Editing a nanobody against a Pseudomonas CdiI immunity protein

This site posed a mixed chemical problem: a binder had to cover exposed aromatic and aliphatic side chains while accommodating the charges and bare backbone groups lying among them. The target was a CdiI immunity protein domain-containing protein from Pseudomonas, possibly a single domain of it, and the binder was a 115-residue nanobody. Nothing here was measured; every structure and every effect was predicted.

Target sequence: MMLKDPFLNVPFDPSLKWFIGVFDVYDREQDLGEELEKYNPNEHADREELIKNYALSLDYLSYRHKYALVEALKCCLSDKDYDFQSLFEIGEGEAASWPRSEWYNLEKPRDFLADVYQFARIIWMEDLQKASLEDPSTW

Starting nanobody: QVQLVESGGALVQPGGSLRLSCAASGFTFRHYGMRWYRQAPGKEREWVAGMSIFRGATSYEDSVKGRFTISRDDARNTVYLQMNSLKPEDTAVYYCNVVLSKDYWGQGTQVTVSS

Modelled complex:
Amino acid sequence: MMLKDPFLNVPFDPSLKWFIGVFDVYDREQDLGEELEKYNPNEHADREELIKNYALSLDYLSYRHKYALVEALKCCLSDKDYDFQSLFEIGEGEAASWPRSEWYNLEKPRDFLADVYQFARIIWMEDLQKASLEDPSTW
Amino acid sequence: QVQLVESGGALVQPGGSLRLSCAASGFTFRHYGMRWYRQAPGKEREWVAGMSIFRGATSYEDSVKGRFTISRDDARNTVYLQMNSLKPEDTAVYYCNVVLSKDYWGQGTQVTVSS
């Protein structure tokens, strides 16, 4: 796929990290961290708010980017062995942090990303329909 | 109202350095990547450097790699372009850019590299 990154002059990588990058509050604890701390990601209503208002608030992505991400997420969800908690793991020497302790060991992390998929198909419906009329190999 | 205001452009000698600043307002700055472009007289506006939403993810146009560095200060809603080892070819108006639902641009700041 030759689709370009929205900010960089490199090929777009449809990593599932695009959905959760907004939750990294390292060096943003006083502003973003305080905002997000009020949401418990294990609480159903809070999880819905986090998904709708943050994970899917990707307005710098084109309809083609959104389609590529949804397809990647669909593929991961159909892989019963895929470890969704790994998306929230912070590597050695990585400067990153989450807003609350619950993010470091989410309840049912697969269900979190399954909910992202379901809300994306609703919220991005027009974008995904537009992409479906095209051949991604031409991108 | 999304607003981007560039500053720091100047006349400098070849081999010199400048730091450009772009003050941003009217959107949640920390949620977006930022880009620098430039436009030389009679030429198309060209991408120079980009910074993703992911920490440390940056890229540069080939002719500026190793000389230019993009950075940001989220507390001040500001993105920077440190330009070292400047060449006459770097002479241009420099613009910062953010993409929300559409592209937003500043007014630009003039950089002139001449002996």

Numbering runs sequentially along each chain and follows no antibody scheme. In the starting model, the binder's CDR1 laid Arg30 against target Arg28, His31 against Val22 and Leu32, Tyr32 against Asp59 and Tyr60, and Arg35 against Pro6 and Phe7. From CDR2, Ile53 met target Phe7, Trp18 and Tyr60, Phe54 covered Lys17 and Trp18, and Arg55 hydrogen-bonded to the backbone of Tyr26 and Ala95. Binder Trp47, Ser52 and Ser59 gathered around target Leu8, and Val99 of CDR3 rested on target Tyr60. Each mutant was built from, and compared with, the best design at that point, called the parent sequence.

With Tyr32→Phe + Ala57→Ile, predicted binding to the target was impaired, and the parent sequence stayed. Phe32 in CDR1 still lay against target Tyr60, but without a hydroxyl it lost the hydrogen bond to Asp59, along with the packing there. Position 57 in CDR2 only grazed target Leu8 either way, while contacts with target Val22 and Ala95 dropped out elsewhere. The missing hydroxyl was a plausible cause, although neither edit was tried alone.

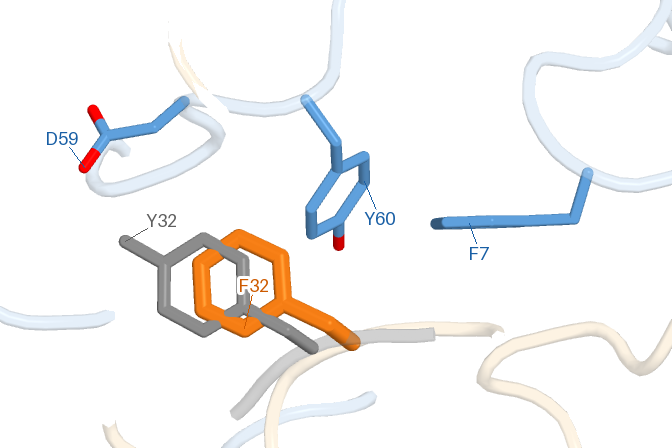
Tyr32→Phe beside target Phe7, Asp59 and Tyr60, with the old side chain in gray, the new one in orange and the target's residues in blue. Dashes in these pictures mark polar contacts in a single prediction; the discussion ignores those that don't recur across predictions.

As for Arg35→Tyr + Thr58→Ile, this mutant was predicted to bind far more loosely and was dropped. Binder Arg35 had donated a hydrogen bond to the backbone of target Pro6 and leaned on Phe7, whereas Thr58 in CDR2 hardly reached Leu8. The mutant could not be placed reliably on the target, so its contacts were unknown. A rigid ring may have been a poor substitute for a long, flexible donor.

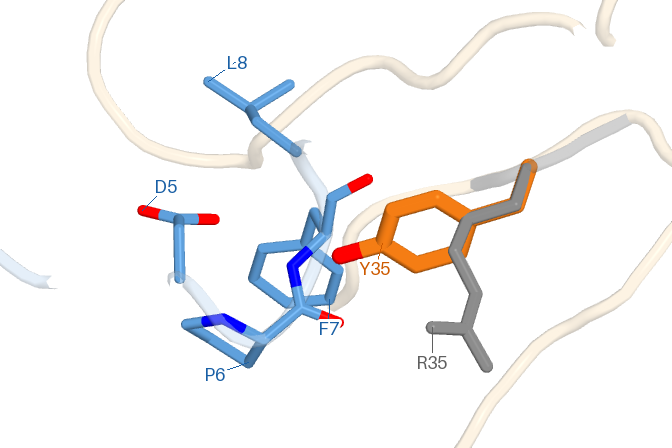
Arg35→Tyr, laid onto the earlier design's pose, with target Asp5, Pro6, Phe7 and Leu8.

The Arg35→Val + Phe54→Ser mutant was expected to bind far less avidly than the parent sequence and was not kept. Its position on the target was also uncertain. Valine has no side-chain donor for the backbone of target Pro6, and serine offers little to replace a phenyl ring over target Lys17 and Trp18, so either edit or both could have been responsible.

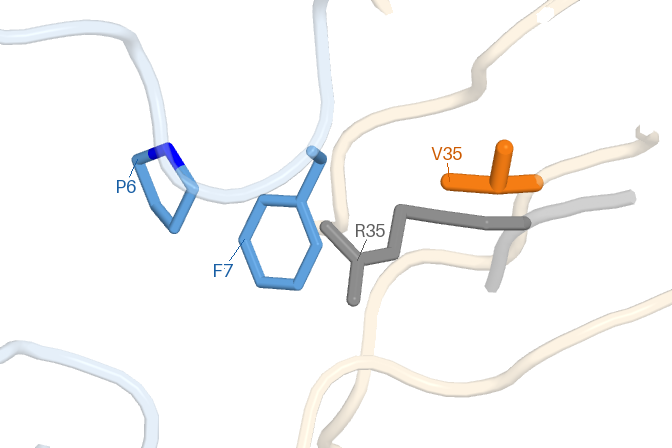
Arg35→Val with target Pro6 and Phe7.

Compared with the parent sequence, the binder carrying Gly33→Ser + Arg55→Lys showed a large loss of predicted affinity and was set aside. No dependable model of the complex emerged. Gly33 in CDR1 had just brushed target Phe7, where a side chain might have caused crowding. Lysine at 55 kept the charge but lacked the broad guanidinium group suited to bridging the backbones of target Tyr26 and Ala95. The two possibilities could not be separated.

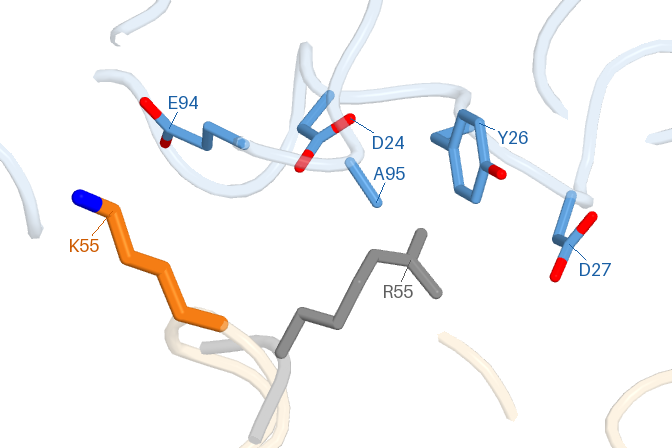
Arg55→Lys, laid onto the earlier design's pose, with target Asp24, Tyr26, Asp27, Glu94 and Ala95.

Under Leu100→Tyr, computed binding was severely impaired, and leucine stayed. This CDR3 position made only glancing contact with target Asp59 and Tyr60 before and after the edit, so the contacts did not explain the loss.

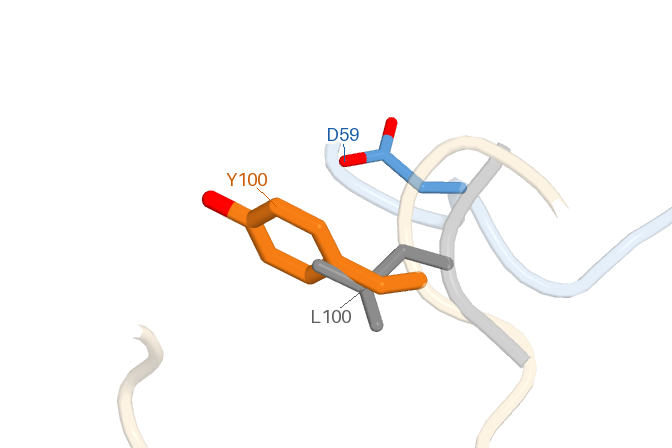
Leu100→Tyr near target Asp59.

With His31→Leu, the binder was predicted to hold the target more tightly, and this mutant became the parent sequence. His31 in CDR1 had rested against target Val22 and Leu32, both aliphatic helix residues. Leucine only skimmed those two and Tyr60 in this model, and binder Arg55 stopped packing against target Ala95, so added contact did not account for the gain. Perhaps a nonpolar side chain suited this greasy patch because, unlike histidine, it had no polar atoms to strip of water.

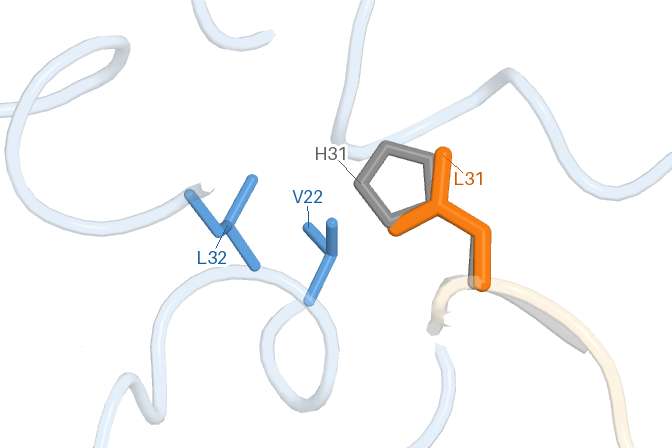
His31→Leu with target Val22 and Leu32.

The Ala57→Arg + Leu100→Lys mutant was expected to bind more avidly than the parent sequence, and both edits were carried forward. Where leucine had scarcely met the target, Lys100 formed a salt bridge with target Asp59. Arg57, like the alanine before it, only grazed target Leu8. The new charge pair was the most visible explanation, though it was not isolated, and the gain came despite binder Arg55 now lying near the like charge of target Arg28.

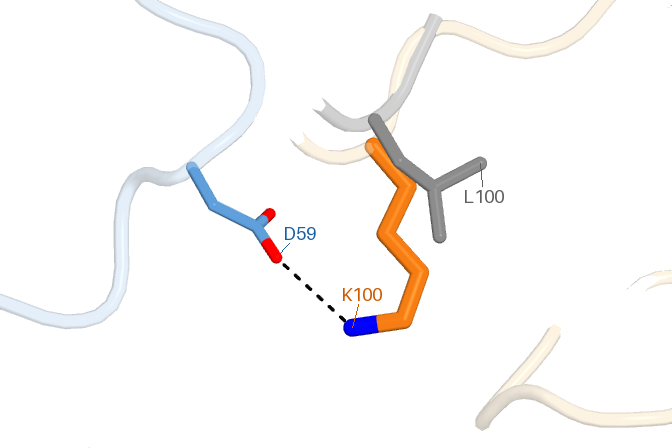
Leu100→Lys with target Asp59.

Relative to that parent sequence, the binder carrying Arg30→Met + Arg35→Lys showed a gain in predicted affinity, and both CDR1 edits were kept. Met30 retained the backbone hydrogen bond to target Arg28 and the packing against Arg28 and Asp31, but gave up contact with Leu32 and salt bridges to Asp31 and Glu35. Lys35 did the same job as arginine at target Pro6 and Phe7. Elsewhere, the close approach of binder Arg55 to target Arg28 disappeared. Exposed salt bridges often contribute little, and having less positive charge around target Arg28 may have outweighed them, but neither edit could be credited alone.

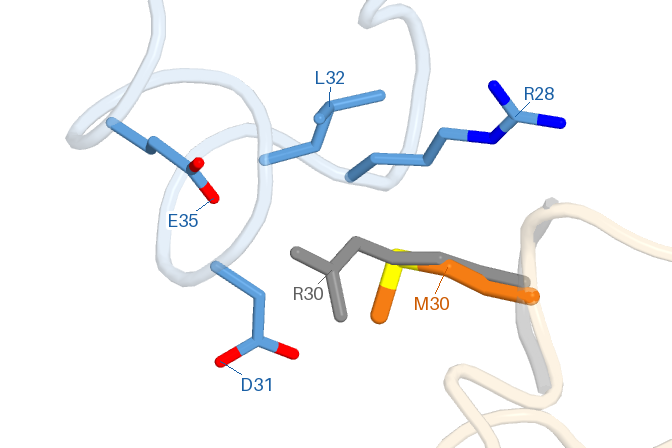
Arg30→Met with target Arg28, Asp31, Leu32 and Glu35.

Modelled binding under Phe54→His was greatly impaired, so phenylalanine stayed. In CDR2 it had covered both Lys17 and Trp18 on a target helix, while histidine reached only Trp18. Binder Trp47, in the framework, also lost a hydrogen bond to the backbone of target Phe7, and binder Arg55 again approached target Arg28. New packing against target Leu32 and Ala95 did not compensate. The smaller, more polar ring probably made a poorer cover for the indole and the lysine's hydrocarbon stem.

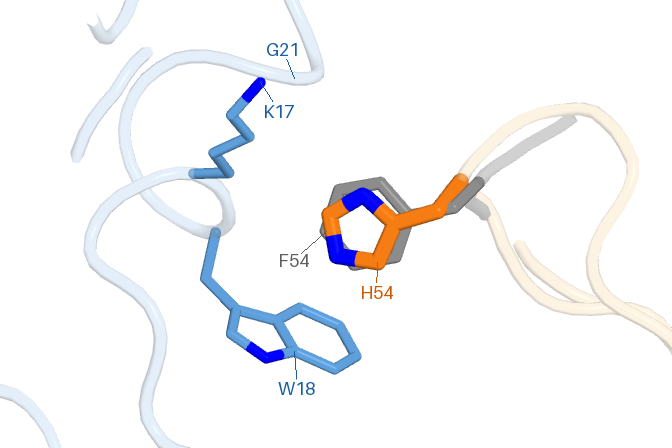
Phe54→His with target Lys17, Trp18 and Gly21.

As for Tyr32→Arg + Val99→Leu, the mutant was predicted to bind much more loosely and was discarded. Arg32 made a salt bridge with target Asp59, replacing tyrosine's hydrogen bond and its packing against Asp59 and Tyr60. Leu99 lay on target Tyr60 as valine had, and binder Met30 picked up target Leu32. A charge pair may have been a poor trade for the aromatic ring, though the extra bulk at 99 could also have mattered.

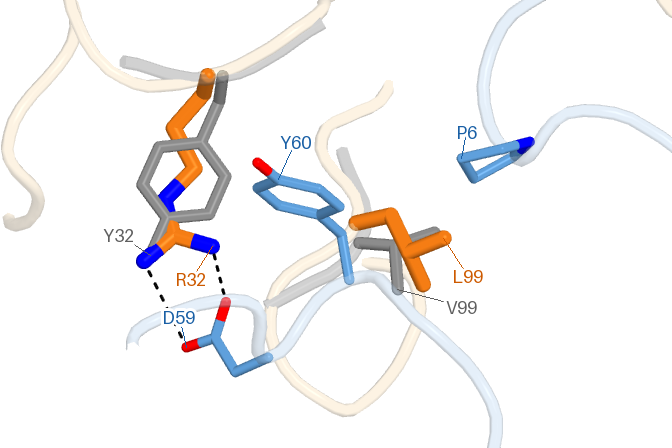
Tyr32→Arg + Val99→Leu with target Pro6, Asp59 and Tyr60.

The Arg55→Ile mutant was expected to bind less avidly than the parent sequence, which was retained. By this stage binder Arg55 formed a salt bridge with target Asp24, hydrogen-bonded to the backbone of Tyr26 and Ala95, and lay against Tyr26. Isoleucine made no consistent contact, presumably because it had neither the reach nor the donors for these polar loops.

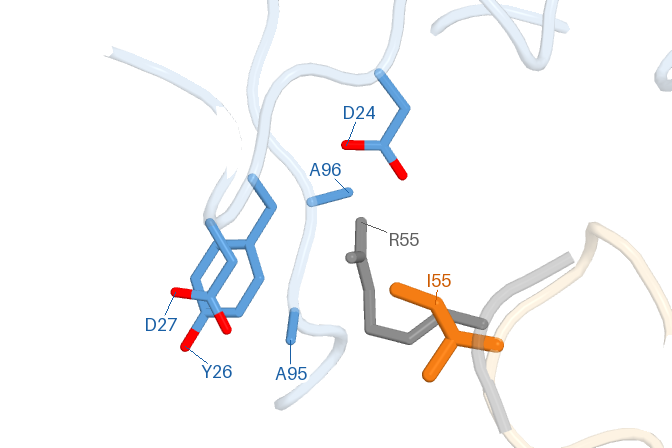
Arg55→Ile with target Asp24, Tyr26, Asp27, Ala95 and Ala96.

Against the parent sequence, the binder carrying Leu31→His + Ser52→Gln showed a steep loss of computed affinity and went no further. Leu31 had by now settled against target Val22 and Leu32, and histidine kept only Leu32. In CDR2, Ser52 had touched just target Leu8, while glutamine added Phe7, Trp18 and a hydrogen bond to Asp5. Other contacts appeared too, but binder Ile53 lost target Trp18, Phe54 lost Lys17, and Trp47 lost its bond to Phe7. Glutamine may have pushed its neighbours out of place, on top of the cost of undoing the earlier edit at 31.

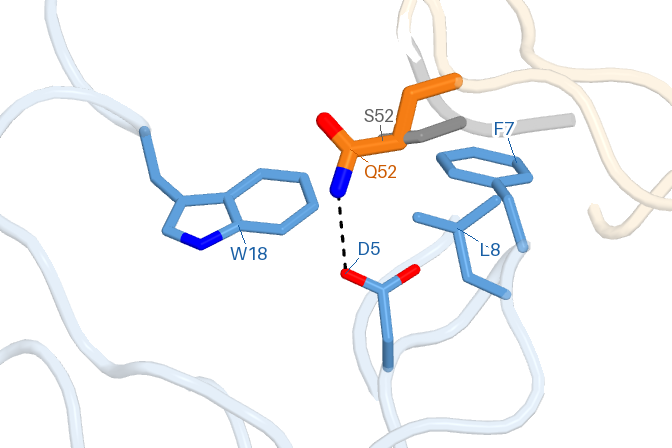
Ser52→Gln with target Asp5, Phe7, Leu8 and Trp18.

With Ile53→Pro, predicted binding was badly impaired, and isoleucine stayed. Proline kept target Phe7 and Tyr60 and gained a backbone hydrogen bond to Arg28, but no longer reached Trp18. Among other shifts, binder Phe54 left target Lys17, Arg55 lost its bond to the Tyr26 backbone, and binder Arg72 came near the like charge of target Arg28. Proline probably both underfilled the aromatic cluster and reshaped CDR2.

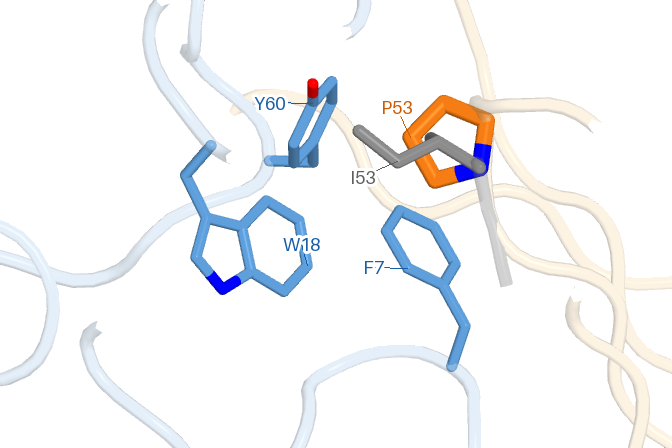
Ile53→Pro with target Phe7, Trp18 and Tyr60.

Given Met51→Phe + Val99→Trp, the binder was modelled as holding the target far more loosely, and neither edit was kept. Position 51 in CDR2 remained at the fringe of target Phe7 and Leu8. Trp99 kept the contact with target Tyr60 and added a hydrogen bond to the backbone of Asp59. Apart from binder Arg55 nearing target Arg28, the contacts offered no explanation; two bulkier residues may have been hard to accommodate.

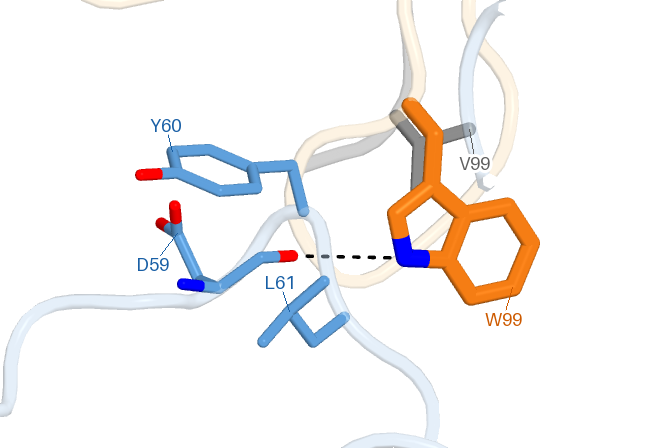
Val99→Trp with target Asp59, Tyr60 and Leu61.

The Ser52→Asn mutant was expected to bind much less avidly than the parent sequence, so serine stayed. Asparagine kept target Leu8 and gained a hydrogen bond to Asp5, while binder Arg57 lost the packing it had by then developed against Leu8. That modest change hardly explained so large a loss. Still, both larger amides had reached Asp5 in mutants that fared poorly, suggesting that small size mattered more here than an extra bond.

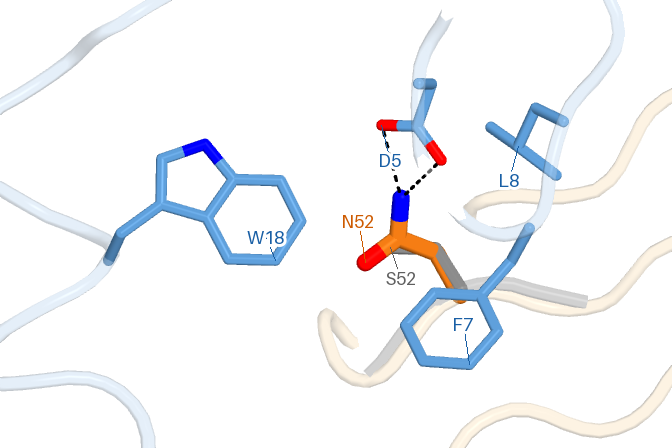
Ser52→Asn with target Asp5, Phe7, Leu8 and Trp18.

In comparison to the parent sequence, the binder carrying Lys35→Arg + Arg55→Gly showed a large loss of predicted affinity and was dropped. Arg35 matched lysine's contacts with target Pro6 and Phe7, but Gly55 kept none of those with Asp24, Tyr26 and Ala95. Binder Trp47, Ile53 and Phe54 also lost interactions with target Phe7, Trp18 and Lys17, respectively. Glycine may have loosened CDR2 as well as removing an anchor, although a contribution from position 35 could not be excluded.

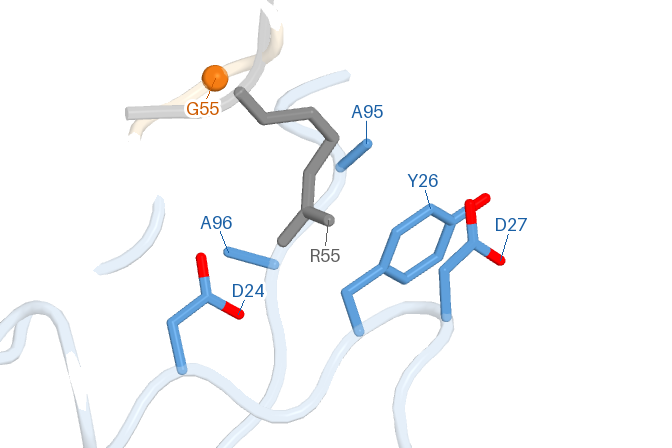
Arg55→Gly with target Asp24, Tyr26, Asp27, Ala95 and Ala96.

Under Arg55→Leu, computed binding was impaired, and arginine stayed. Leucine still lay against target Tyr26 but could form neither the salt bridge to Asp24 nor the hydrogen bonds to the target backbone. Together with the isoleucine result, this suggested that nonpolar bulk could not replace arginine's polar tip.

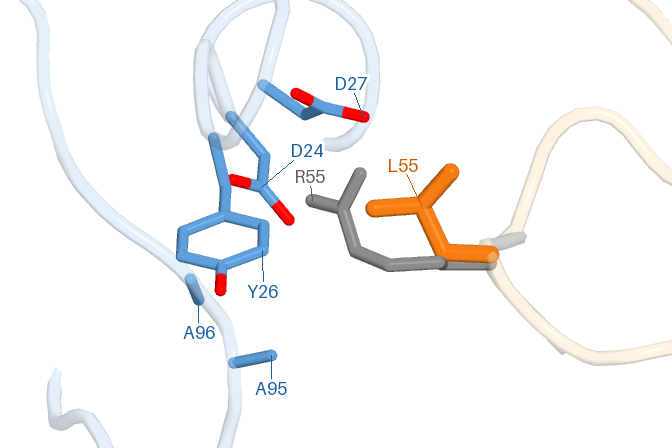
Arg55→Leu with target Asp24, Tyr26, Asp27, Ala95 and Ala96.

The best design overall carried Arg30→Met + His31→Leu + Arg35→Lys + Ala57→Arg + Leu100→Lys. It was predicted to bind far better than the starting nanobody, and its interface was modelled with confidence.

Final sequence: QVQLVESGGALVQPGGSLRLSCAASGFTFMLYGMKWYRQAPGKEREWVAGMSIFRGRTSYEDSVKGRFTISRDDARNTVYLQMNSLKPEDTAVYYCNVVKSKDYWGQGTQVTVSS

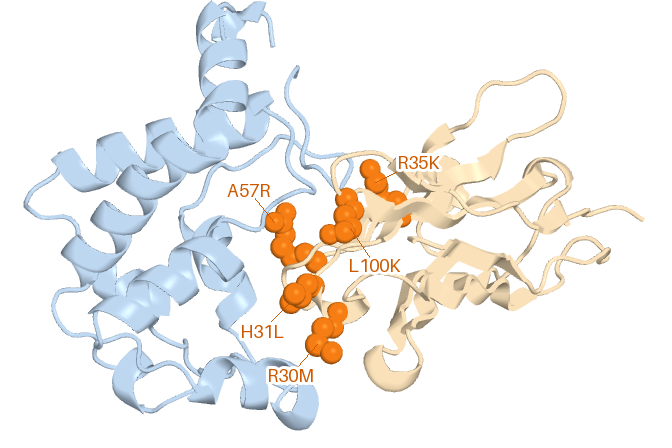
The whole final complex, with the target in pale blue, the binder in pale orange and the side chains that differ from the start as orange spheres.

For this target, the predictions favored preserving the middle of the binder's CDR2: a small Ser52 beside target Leu8, a branched, nonpolar Ile53 among Phe7, Trp18 and Tyr60, an aromatic Phe54 over Lys17 and Trp18, and Arg55 reaching Asp24 and the nearby backbone. They also favored binder Tyr32 against target Asp59 and Tyr60, a long, flexible donor at 35 and a compact Val99, although those positions were only changed in paired edits. Binder Trp47 and Ser59 held the target's loop around Leu8 and were never varied.

The predicted gains came with leucine at binder position 31 facing the aliphatic patch, with Lys100 facing target Asp59 (introduced alongside Arg57), and with a neutral Met30 beside target Arg28 (introduced alongside Lys35). The predictions argued against larger amides at 52, proline at 53, a more polar ring at 54, aliphatic residues at 55 and tyrosine at 100. They also gave little reason to chase a new hydrogen bond or salt bridge at the expense of packing already in place.